# Variants of a minibinder against a bacterial DUF4926 domain-containing protein

Target, DUF4926 domain-containing protein: MPFELYTEVALARDLPDLRLRRGDLVKLVDHHVAPGGEEGFSIEVFNAVGETIAVSAVPTSALEALREDEVLSVRPLAGVG

Starting binder: PTLEERQAQLFAIFYDTMEEFARNPPSQEDRREAVRRMEAIVDEEPDPERREALREKVARYAAYMQKMVDLAARQ

All structures and shifts in binding were computed, not measured.

## Step 1: F11K and Y64F

The F11K/Y64F form was predicted to grip the target far less tightly than the starting binder. In helix 1, F11 had rested against target H32, A34 and A57. In helix 3, Y64 had touched target V29, D30 and S42 and hydrogen-bonded to the V29 backbone. The variant could not be placed reliably, and neither change could be blamed alone. Both were dropped.

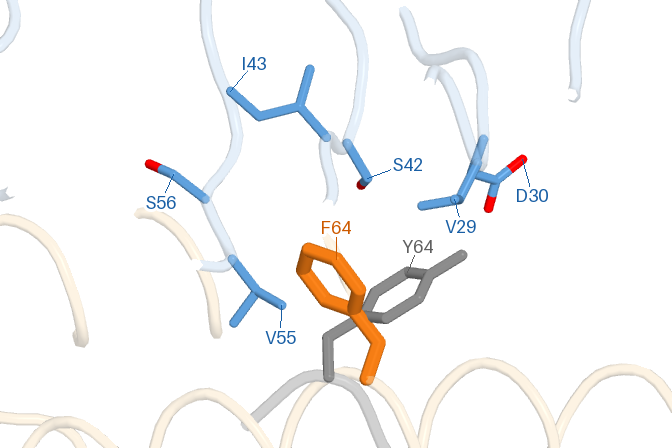
Y64F near target V29, D30 and S42, with the old side chain gray, the new one orange and target residues blue. Dashes in these pictures mark polar contacts in a single prediction; the discussion ignores those that don't recur across predictions.

## Step 2: Y15M and A22H

The mutant Y15M/A22H was classified as affinity-reducing in the prediction and was set aside. Along helix 1, Y15 had contacted target A57, while A22 had sat against target D17 and L18. Losing a ring or crowding a small site might have hurt, but the new contacts were too uncertain to tell.

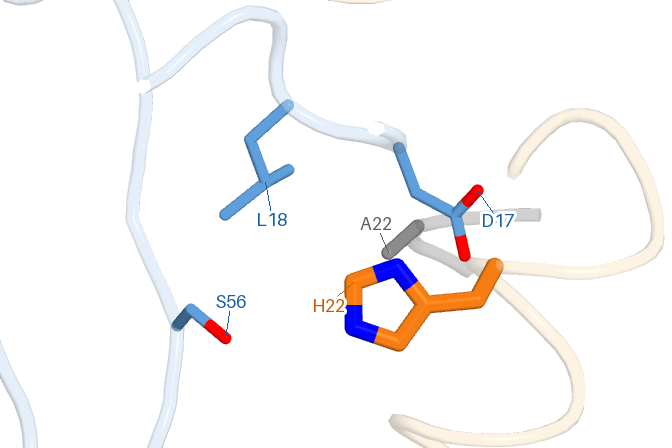
A22H beside target D17, L18 and S56.

## Step 3: Y15Q

As long as Y15Q was included, the binder was expected to underperform the running best. No dependable bound arrangement emerged, though a flexible, polar glutamine plausibly covered target A57 less well than the aromatic ring had. Y15 stayed.

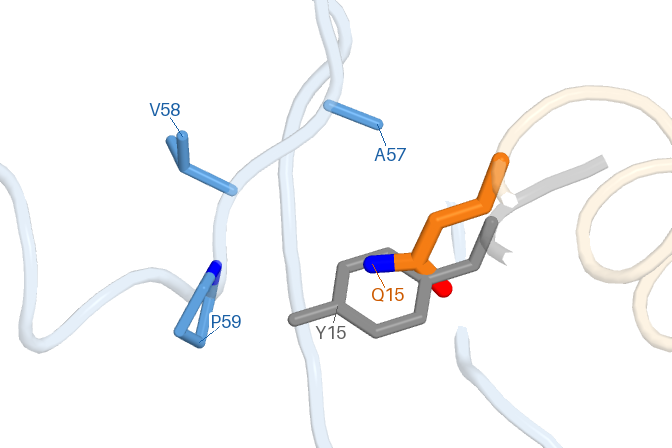
Y15Q with target A57, V58 and P59.

## Step 4: K57Y

The K57Y form was modelled as holding the target about as tightly as the running best. K57, in helix 3, had only grazed target D30 and H31, and tyrosine found no lasting contact. Little seemed to be lost or gained, and the change was not kept.

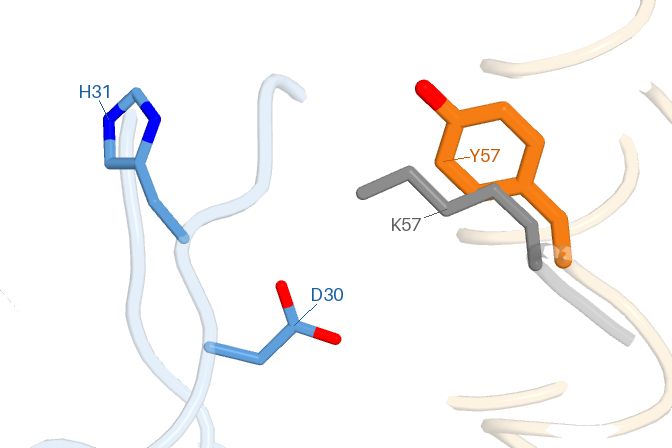
K57Y near target D30 and H31.

## Step 5: R60G

For mutant R60G, the computed classification was affinity-reducing. R60, in helix 3, had formed a salt bridge with target D30. Glycine removed the charge and may also have loosened the helix, although the variant's position on the target was uncertain. The starting binder remained the running best.

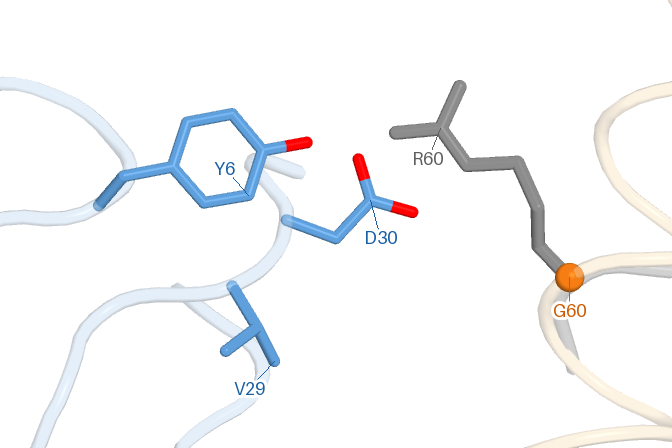
R60G with target Y6, V29 and D30.

## Step 6: F11Y

With F11Y included, the binder was predicted to outbind the running best by a wide margin. Tyrosine kept the ring against target H32 and A34, while the contact with target A57 dropped away. Its hydroxyl may have suited this partly polar patch, but no new hydrogen bond appeared, and the contacts did not explain the gain. F11Y was carried forward.

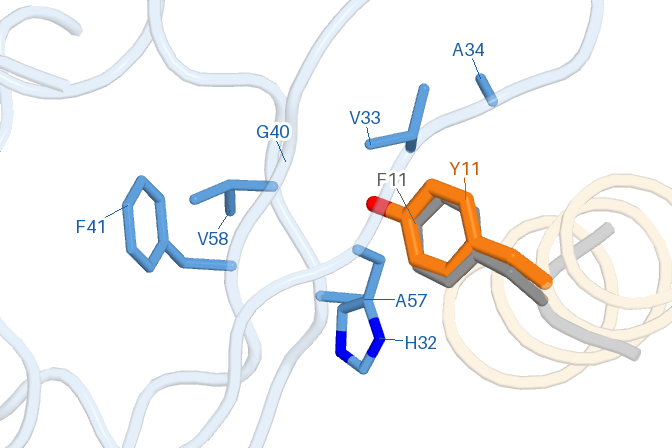
F11Y among target H32, V33, A34 and A57.

## Step 7: Y15I

The Y15I form had a far weaker predicted grip than the running best and was discarded. Y15 had spanned target A57 and P59 in that design, whereas isoleucine reached only A57. Alongside the glutamine result, this suggested that the site favored a broad ring and that hydrophobicity alone was insufficient.

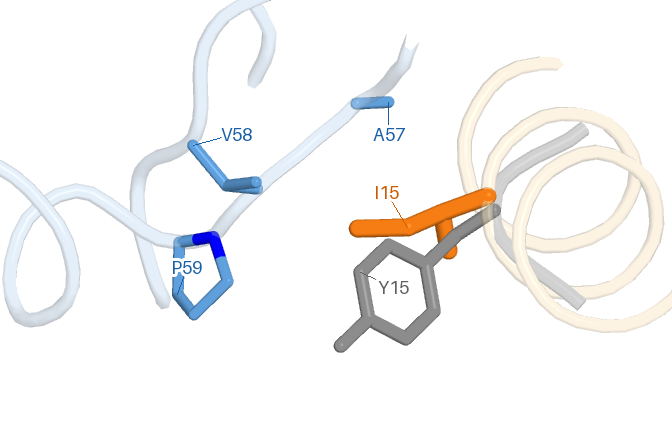
Y15I beside target A57, V58 and P59.

## Step 8: L71I

The mutant L71I was computed to be affinity-enhancing. At this helix 3 position, both side chains lay against target T52, I53 and A54. Elsewhere, binder Y11 gained contact with target A57, binder A22 with target D17, and binder Y64 with target V55. The different branching may have let the whole binder settle more closely. L71I joined F11Y in the running best.

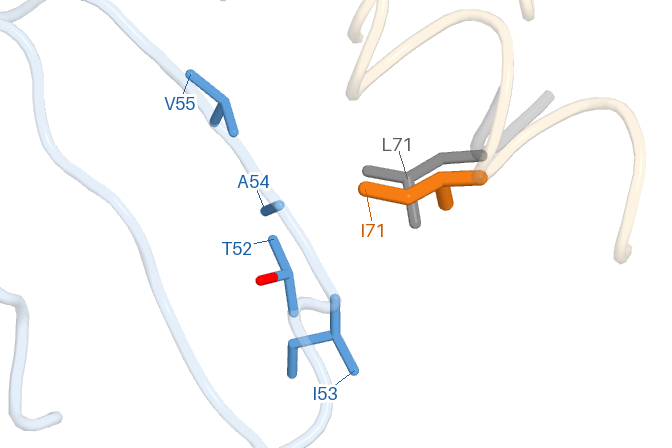
L71I against target T52, I53 and A54.

## Step 9: A12V

As long as it carried A12V, the binder was expected to trail the running best. Both residues touched target P35 from helix 1. However, binder A8 lost contact with target A34, even as binder K57 gained a hydrogen bond to the target H31 backbone. The extra bulk may have nudged helix 1 away. A12 was retained.

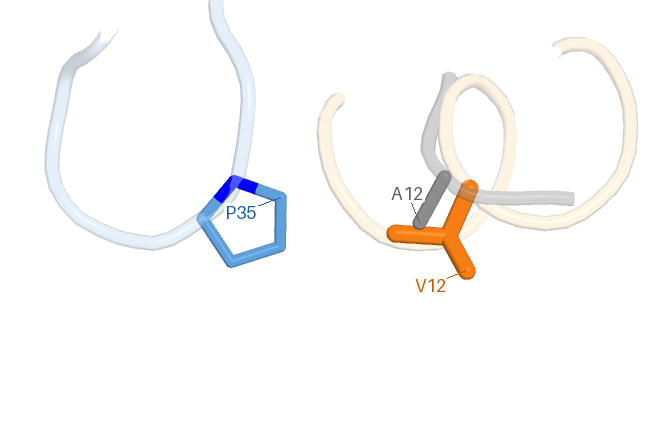
A12V next to target P35.

## Step 10: R60E

The R60E form was predicted to hold the target far less tightly. The salt bridge to target D30 gave way to neighboring negative charges, which probably repelled each other. Binder K57 paired with D30 instead, but binder Y64 lost a hydrogen bond to it, and binder A22 and R23 parted from target D17. The change was rejected.

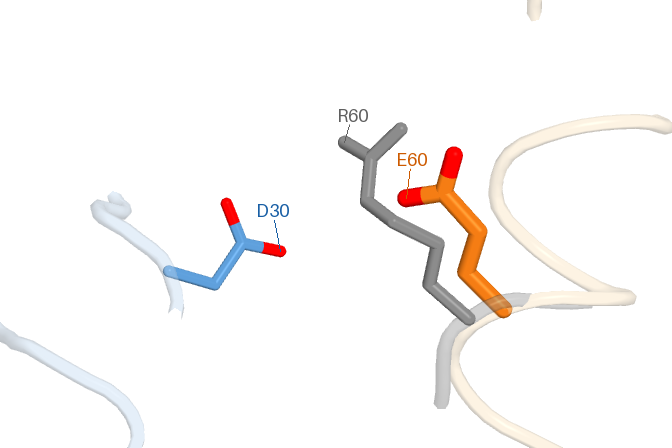
R60E beside target D30.

## Step 11: E19Q and Y61M

For mutant E19Q/Y61M, the predicted classification was affinity-enhancing. In helix 1, E19 had made no persistent contact, whereas Q19 hydrogen-bonded to the target A57 backbone. In helix 3, Y61 had leaned on target H32 and hydrogen-bonded to it, while M61 only brushed it. Binder K57 also gained a hydrogen bond to the target H31 backbone, and binder Y11 lost contact with target A57.

The new backbone bonds may have outweighed the losses, but neither change was tested alone. Both entered the running best.

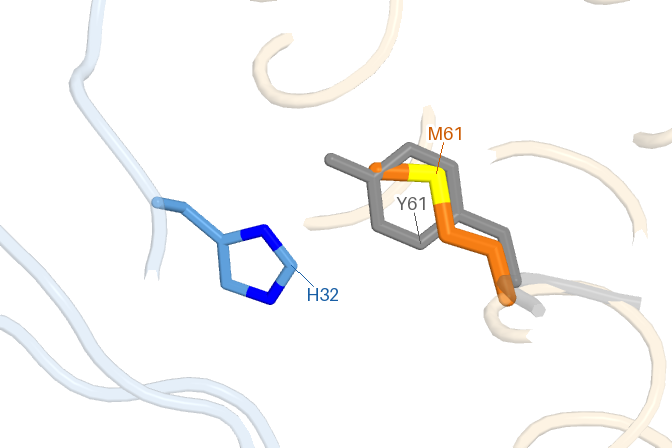
Y61M near target H32.

## Step 12: R74Q

With R74Q in place, the binder was expected to track the running best closely. R74, at the end of helix 3, had hydrogen-bonded to the target T52 backbone. Glutamine made no stable contact, and binder I71 lost touch with target A54. These peripheral interactions apparently mattered little. The change was not adopted.

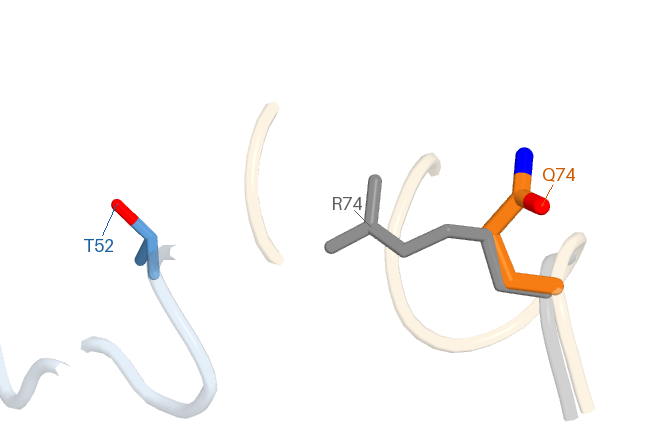
R74Q near target T52.

## Step 13: Y11F

The Y11F form was computed to grip the target less tightly. Tyrosine had touched target H32, V33 and A34, and phenylalanine exchanged V33 for target G40. Binder M18 and M61 gained packing against target A57 and H32, respectively, but binder A12 and K67 lost theirs against target P35 and E44. The reversal agreed with step 6, suggesting that the hydroxyl influenced how the binder sat. Y11 stayed.

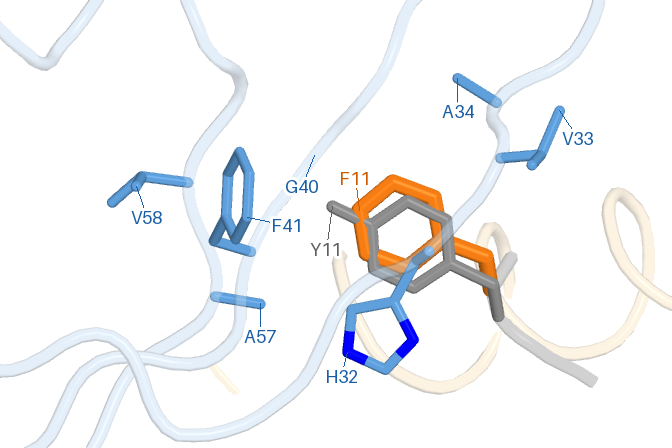
Y11F among target H32, V33, A34 and G40.

## Step 14: F14Y

The mutant F14Y was classified as affinity-neutral in the prediction. The helix 1 ring kept its contact with target A57, reached target H32 and added a hydrogen bond to target S42. That bond may only have repaid the cost of stripping water from the hydroxyl. The running best kept F14.

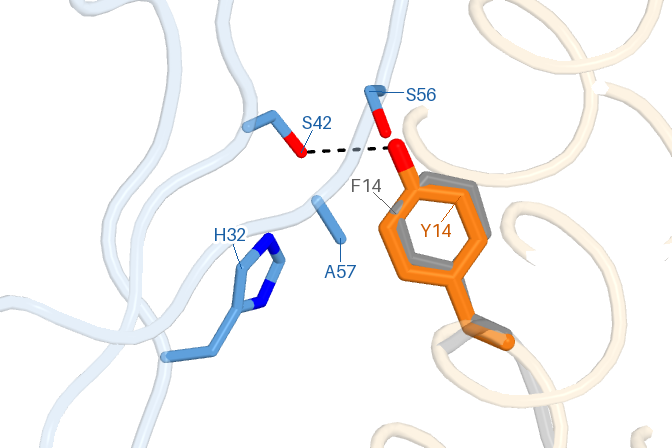
F14Y with target H32, S42 and A57.

## Step 15: M18G and R60P

As long as M18G and R60P were included, the binder was predicted to fall far short of the running best. M18 had covered target V55 and S56 from helix 1, and R60 had paired with target D30. Neither replacement held a contact, and binder A22 and R23 slipped off target D17. Both glycine and proline can also destabilize helices, so their shares of the loss were unclear. Neither was kept.

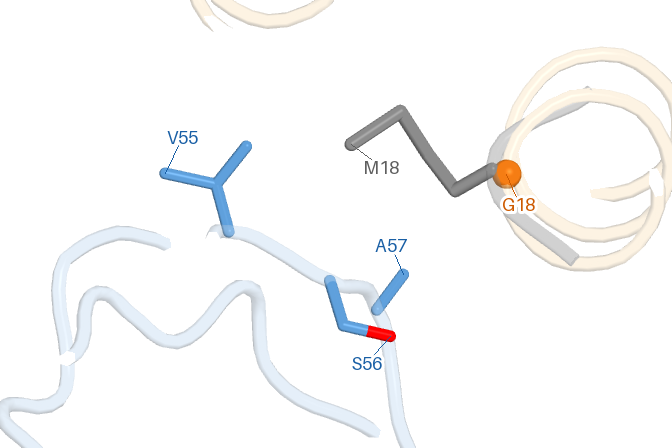
M18G beside target V55, S56 and A57.

## Step 16: K67N and I71Q

The K67N/I71Q form was modelled as gripping the target far less tightly. In helix 3, K67 had lain along target E44 and V55, forming a salt bridge with E44, while I71 had nestled against target T52, I53 and A54. Losing the charge, the nonpolar packing or both could have been responsible, but the variant had no trustworthy placement. Both changes were dropped.

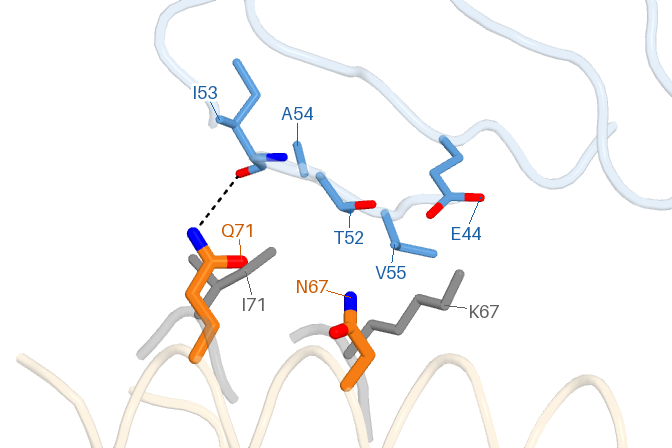
K67N and I71Q with target E44, T52, I53, A54 and V55.

## The resulting design

The overall best carried F11Y, E19Q, Y61M and L71I, and was predicted with a confident interface and far better binding than the start.

Final binder: PTLEERQAQLYAIFYDTMQEFARNPPSQEDRREAVRRMEAIVDEEPDPERREALREKVARMAAYMQKMVDIAARQ

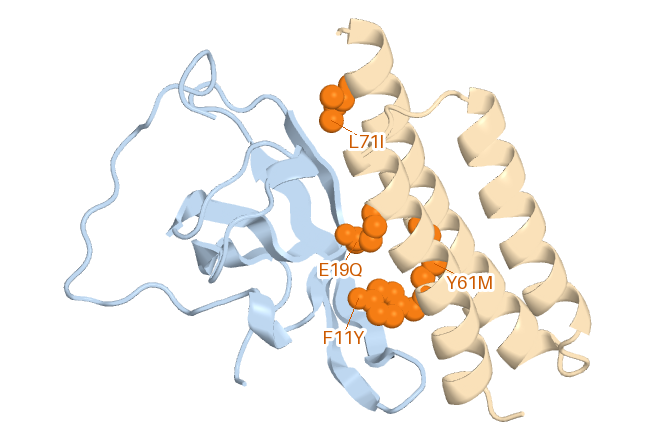
The whole final complex, with the target pale blue, the binder pale orange and side chains that differ from the start as orange spheres.

## What this target wanted from a binder

On helix 1, the predictions favored tyrosine at position 11, against target H32 to A34, and tyrosine at 15, over target A57. Small alanine suited position 12 beside target P35. Binder M18 and A22 supplied further packing, though they were changed only alongside other residues.

On helix 3, the predictions favored arginine at 60, opposite target D30, and isoleucine over leucine at 71, against target T52 to A54. Paired changes gave less direct support to tyrosine at 64, a positive side chain at 67 near target E44, and the binder combination of Q19 with M61.

The changes to avoid, by these predictions, were removing the ring at binder position 15, adding bulk at 12, and putting a negative charge or a helix-breaking residue at 60. Binder positions 14, 57 and 74 tolerated the substitutions tried, so gaining or losing a hydrogen bond was by itself a poor guide to predicted affinity.